# Antibody Fv design against an antitoxin VbhA domain-containing protein

Target, an antitoxin VbhA domain-containing protein from Micrococcales: MTLDDLLQSYAAGAVDRAQLVDELVRWNYAPQARPADELDDLLVDPPGSFADVEHALRQGLIDDALFDEVADRIEAEATA

Starting heavy chain (HC) and light chain (LC), each numbered sequentially: VH: QVQLTESGPGLVAPSQSLSITCTVSGFSTDVSKEHWVRQPPGKGLEWLVVIWSSGEEDYNSALKSRLSISKDNSKSQVFLKMNSLQTDDTAMYYCARGPPMKYWGQGTTLTVSS VL: DIELTQSPATLSVTPGDSVSLSCRASQSIGDNVHWYQQKSHESPRLLIKYVSQSLSGIPSRFSGSGSGTDFTLSINSVETEDFGMYFCQQSYSDPQTFGGGTKLEIK

All structures and outcomes came from computational prediction, and none was confirmed by experiment.

1. HC Ser54 to Asn, Pro99 to Phe and Tyr103 to Phe together ranked far worse than the starting design, which remained the parent sequence. HC Ser54 and Tyr103 had hydrogen-bonded to target Glu54 and Glu75, respectively. The candidate could not be placed reliably, so its own contacts were unknown.

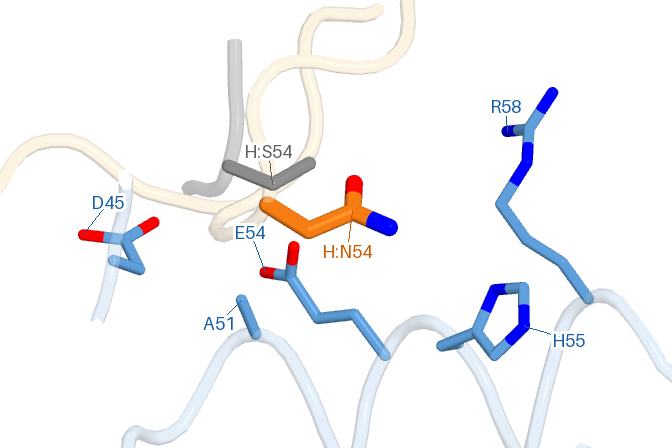
HC Ser54 to Asn overlaid on the parent pose, with the old side chain gray, the new one orange and target residues, including Ala51 and Glu54, blue. Throughout, dashed lines are the polar contacts of just the one model drawn; some don't hold up in repeat predictions, and the text doesn't count them.

2. With HC Glu56 to Gln alone, predicted affinity fell sharply, and no dependable pose emerged. The glutamate had formed a salt bridge with target Arg58. Glutamine is similar in size but neutral, so the charge probably mattered in this parent sequence.

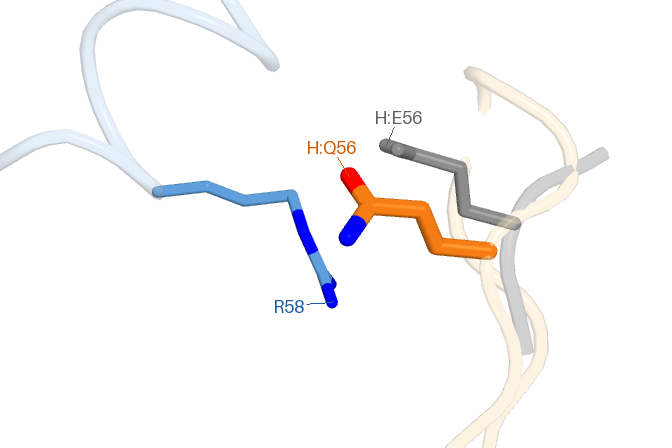
HC Glu56 to Gln overlaid on the parent pose, beside target Arg58.

3. HC Asp30 to Asn left the ranking essentially unchanged and was not kept. Packing against target Gln32 gave way to a backbone hydrogen bond, and HC Glu56 gained a hydrogen bond to target His55. The charge at HC position 30 appeared dispensable.

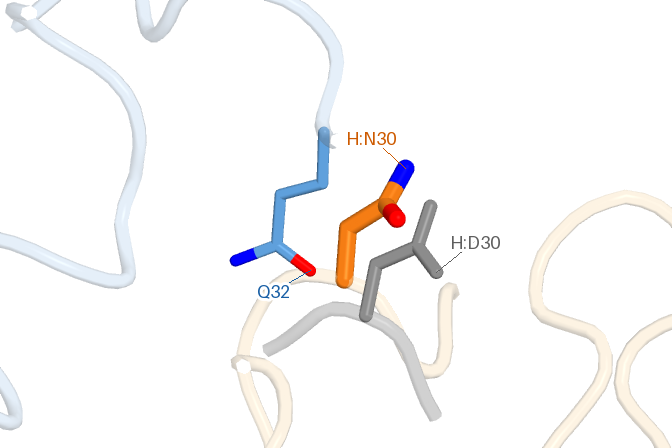
HC Asp30 to Asn beside target Gln32.

4. HC Ser32 to Ala, HC Pro100 to His and LC Tyr50 to Lys were strongly disfavored by the calculation. The tyrosine had lain against target Asp64, Ala65 and Asp68, and the proline against that same Asp68. The new pose was uncertain, but lysine's complementary charge may have been a poor exchange for ring packing.

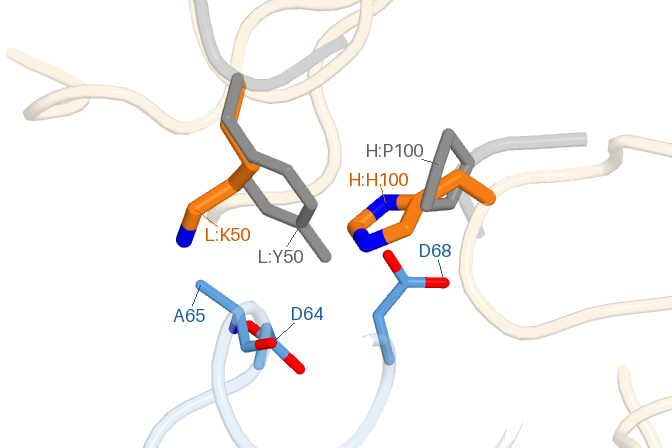
LC Tyr50 to Lys and HC Pro100 to His overlaid on the parent pose, near target Asp64, Ala65 and Asp68.

5. A candidate with HC Phe27 to Arg, HC Asp58 to Ala and LC Tyr50 to His ranked worse and lacked a trustworthy pose. It removed the phenyl ring resting on target Ile74 and Glu75 and a carboxylate paired with target Arg58, though no single substitution could be blamed.

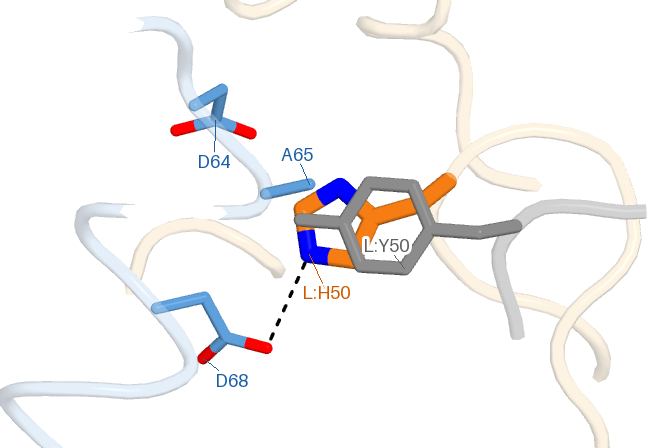
LC Tyr50 to His near target Asp64, Ala65 and Asp68.

6. HC Phe27 to Gln, Trp52 to Glu and Ser53 to Asn were predicted to diminish binding greatly. The tryptophan had covered target Glu54, Leu57 and Arg58. Glutamate there may have sacrificed packing and repelled target Glu54, but the pose was too doubtful to tell.

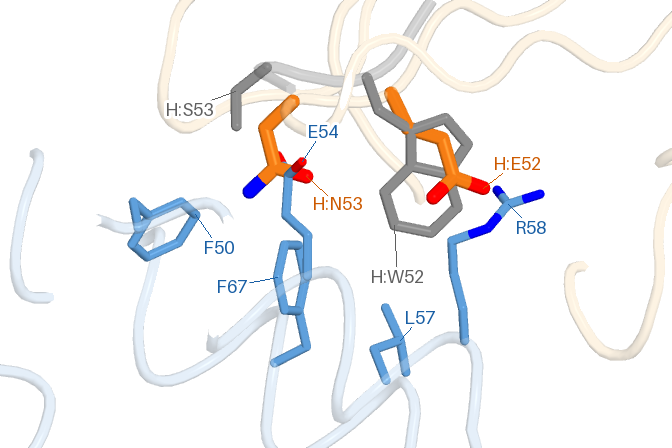
HC Trp52 to Glu and Ser53 to Asn overlaid on the parent pose, near target Glu54, Leu57 and Arg58.

7. HC Pro99 to Ser raised predicted affinity and entered the parent sequence. Both residues only grazed target Asp68. Elsewhere, HC Val31 gained packing against target Ala71, Ile74 and Glu75, while HC Asp30 and Pro100 lost their packing. Removing the rigid proline may have let the loops settle differently.

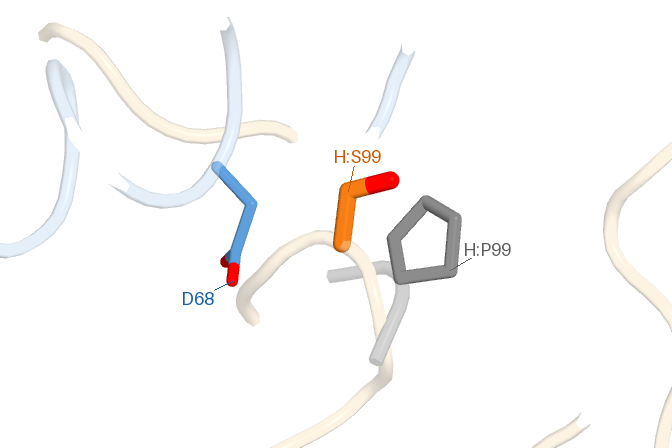
HC Pro99 to Ser beside target Asp68.

8. HC Gly26 to Asp, Val31 to Tyr and Ser54 to Gly proved inferior by the score. The new tyrosine reached target Tyr29 but lost target Ala71 and Glu75, while glycine kept only a backbone hydrogen bond to target Glu54. Either the added bulk or the missing serine hydroxyl could have contributed.

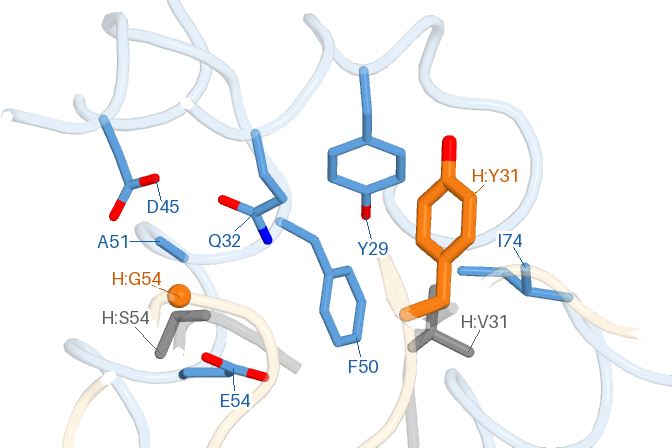
HC Val31 to Tyr and Ser54 to Gly near target Tyr29, Phe50, Glu54 and Ile74.

9. HC Thr29 to Val, LC Lys49 to Arg and LC Ser91 to Thr ranked better and were all carried forward. Valine extended its packing from target Ile74 to Glu75 and Ala78. Arginine kept the salt bridge to target Asp72 but not to target Asp68, which gained a hydrogen bond from LC Tyr50.

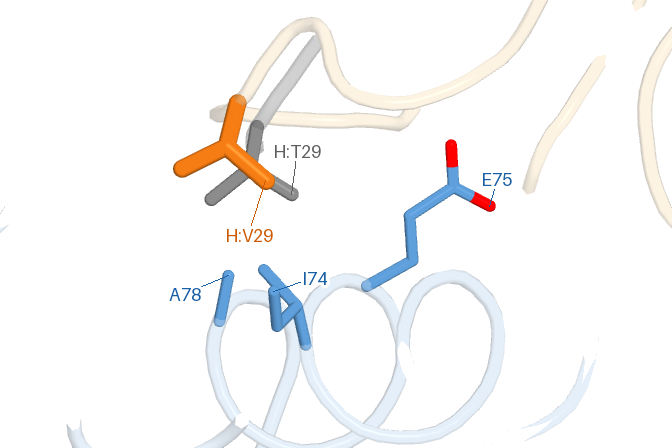
HC Thr29 to Val near target Ile74, Glu75 and Ala78.

10. After HC Val31 to Thr, HC Ser53 to Ile and LC Tyr50 to Leu, predicted affinity fell steeply, leaving no credible pose. Possible causes were a polar group facing target Phe50 and Ile74, and the loss of hydroxyls that had bonded to target Gln32, Glu54 and Asp68.

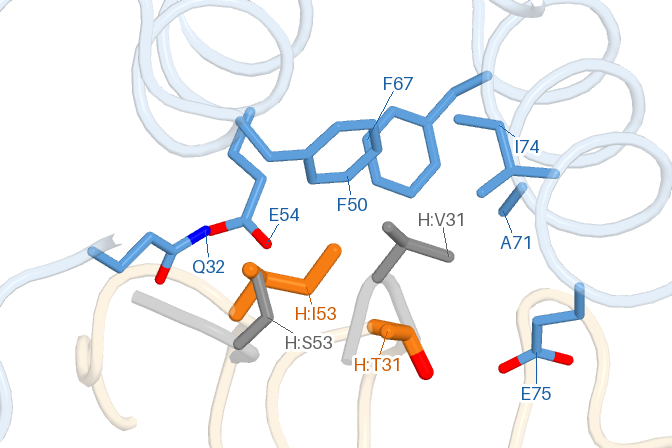
HC Ser53 to Ile and Val31 to Thr overlaid on the parent pose, near target Phe50, Glu54 and Ile74.

11. HC Trp52 to Gly, LC Arg49 to Lys and LC Tyr50 to Trp ranked far worse, with the placement unresolved. Glycine removed the ring that had contacted target Glu54, Leu57 and Phe67, and the new tryptophan may have fitted poorly against target Asp64 and Asp68.

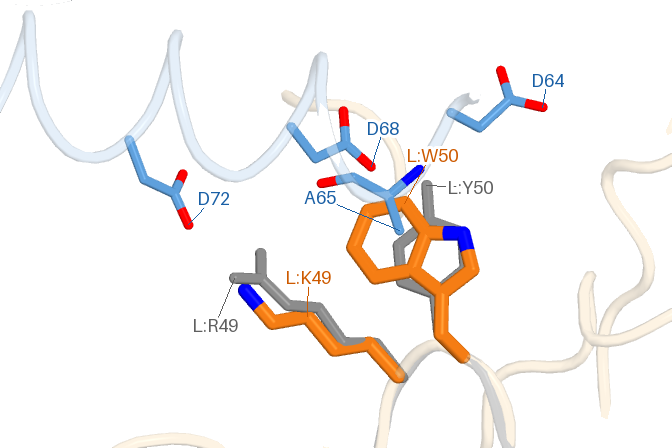
LC Tyr50 to Trp and Arg49 to Lys overlaid on the parent pose, near target Asp64, Asp68 and Asp72.

12. HC Val29 to Ser, Asp30 to Asn and Ser32 to His were favored by the calculation, giving a new parent sequence. HC Ser32 had bonded only to target Glu75, whereas histidine packed against target Ala71, Asp72 and Glu75 and hydrogen-bonded to both acids. That plausibly outweighed the packing lost at HC position 29.

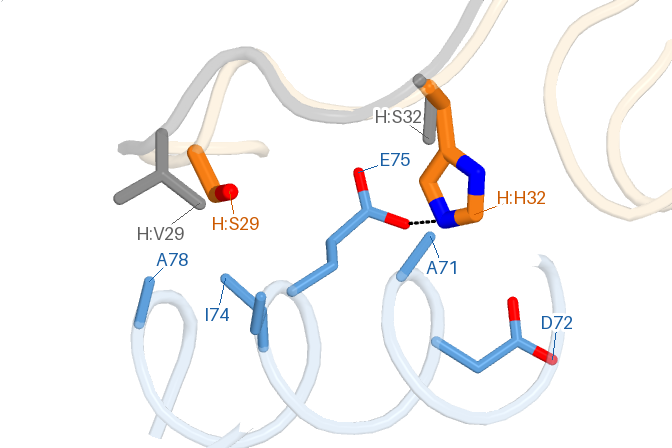
HC Ser32 to His and Val29 to Ser near target Ala71, Asp72, Ile74 and Glu75.

13. The combination of HC Val31 to Trp, His32 to Ser and Asp58 to Phe was far inferior by the score and gave no reliable complex. It removed the histidine ring and a salt-bridge partner of target Arg58. Tryptophan may also have crowded target Phe50, Ala71 and Ile74.

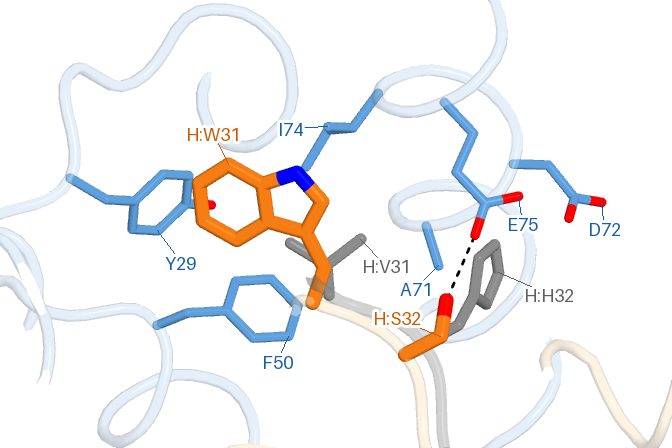
HC Val31 to Trp and His32 to Ser near target Phe50, Ala71, Asp72 and Glu75.

14. HC Ser29 to Gly, HC Pro100 to Ile and LC Asn32 to Asp were predicted to diminish binding severely. Isoleucine gained contacts with target Asp64 and Asp68, but HC His32 and Ser99 lost packing. The asparagine's hydrogen bond to target Asp64 became a close approach of negative charges, a likely penalty.

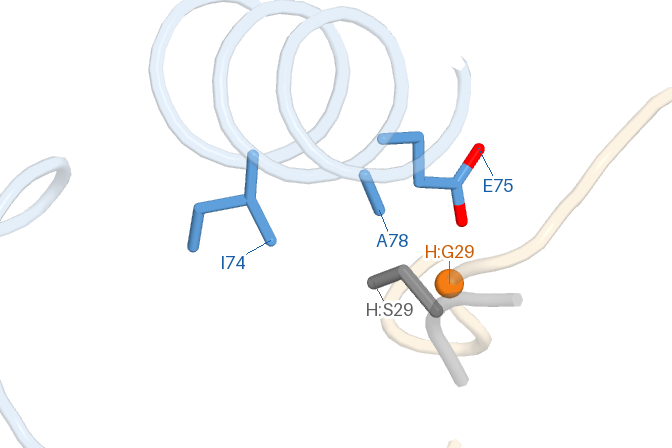
HC Ser29 to Gly near target Ile74, Glu75 and Ala78.

15. With HC Trp52 to Phe, Ser53 to Ala and Glu56 to Asp, predicted affinity rose, and the candidate became the parent sequence. Phenylalanine still lay against target Glu54 and Arg58, and alanine kept the backbone bond to target Glu54. Where HC Glu56 no longer made steady contact, aspartate paired with target Arg58, despite lying near target Glu54. HC Ser28 and Ser29 gained hydrogen bonds to target Glu75, perhaps offsetting its lost salt bridge with HC Arg97.

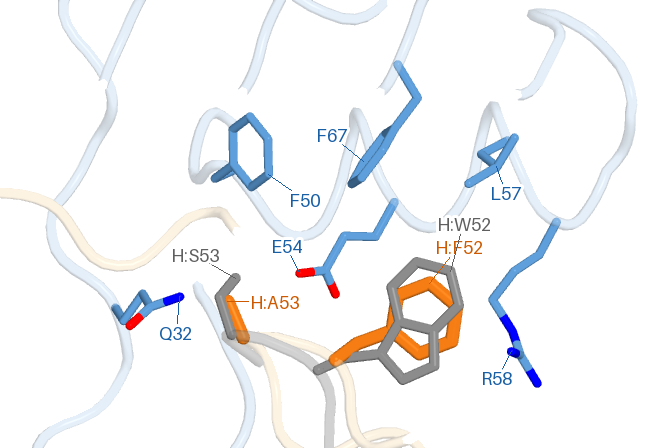
HC Trp52 to Phe and Ser53 to Ala near target Glu54, Leu57, Arg58 and Phe67.

16. HC Ser28 to Phe, HC Pro100 to Ala and LC Arg49 to Lys ranked far worse. Phenylalanine lost the serine's contacts with target Glu75 and Ala78, and HC Ser99 stopped hydrogen-bonding to target Asp72. Alanine's new backbone bond to target Asp68 apparently did not compensate.

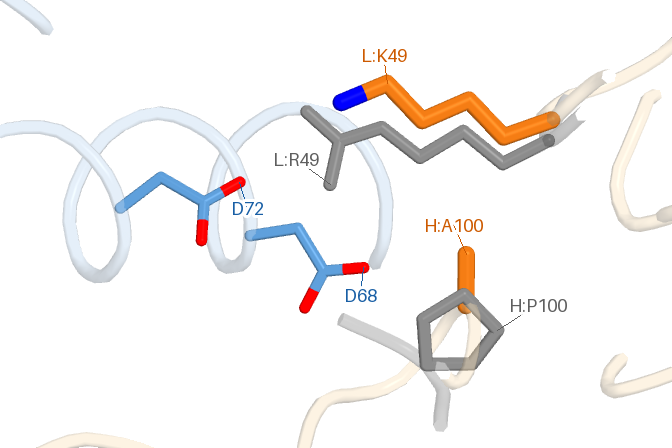
LC Arg49 to Lys and HC Pro100 to Ala near target Asp68 and Asp72.

17. On its own, HC Ser29 to Leu was heavily disfavored by the calculation, and the pose became uncertain. Serine had bonded to target Glu75 through both backbone and side chain. Since valine had been accepted here earlier, leucine's greater size probably mattered alongside the lost hydroxyl.

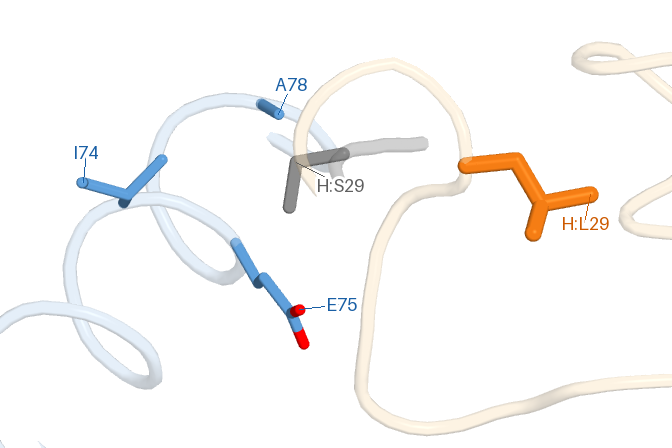
HC Ser29 to Leu near target Ile74, Glu75 and Ala78.

18. The single substitution LC Arg49 to Lys lowered predicted affinity. Lysine paired with target Asp68 as well as Asp72, but LC Tyr50 and HC Ser99 lost their hydrogen bonds to those acids. Arginine seemed to support the surrounding network better.

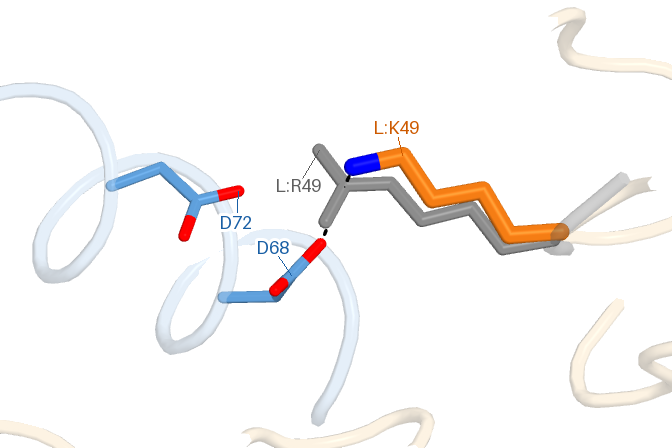
LC Arg49 to Lys near target Asp68 and Asp72.

Candidate 15 was the best overall, ranking far better than the start with a confidently predicted interface: VH: QVQLTESGPGLVAPSQSLSITCTVSGFSSNVHKEHWVRQPPGKGLEWLVVIFASGDEDYNSALKSRLSISKDNSKSQVFLKMNSLQTDDTAMYYCARGSPMKYWGQGTTLTVSS VL: DIELTQSPATLSVTPGDSVSLSCRASQSIGDNVHWYQQKSHESPRLLIRYVSQSLSGIPSRFSGSGSGTDFTLSINSVETEDFGMYFCQQTYSDPQTFGGGTKLEIK

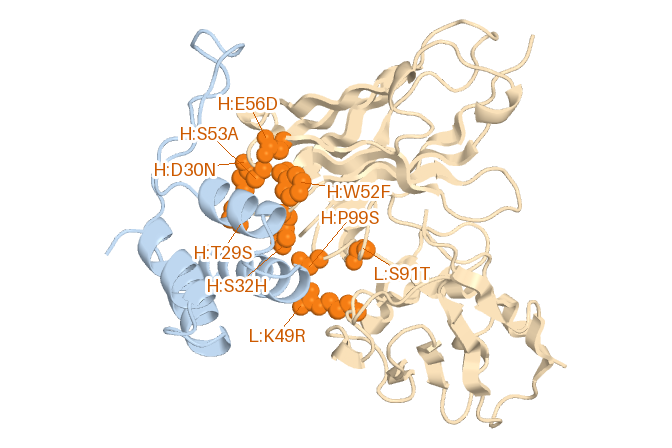
The final complex, with the target pale blue, the binder pale orange and side chains that differ from the start as orange spheres.

Along the target's acidic stretch from Asp64 to Glu75, the predictions favored hydrogen-bond donors: HC Ser29, His32 and Ser99, and LC Arg49 and Tyr50, supported by the backbone of HC Ser28. Compact, nonpolar HC Val31 suited target Phe50, Ala71 and Ile74. Around target Glu54 and Arg58, they favored an aromatic ring at HC 52, small residues at HC 53 and 54 with a hydroxyl at the latter, and acids at HC 56 and 58.

Single substitutions argued against Leu at HC 29, Gln at HC 56, Pro at HC 99 and Lys at LC 49. Combined substitutions suggested, less firmly, avoiding bulky rings at HC 28 and 31, an acid at LC 32 beside target Asp64, and replacement of LC Tyr50.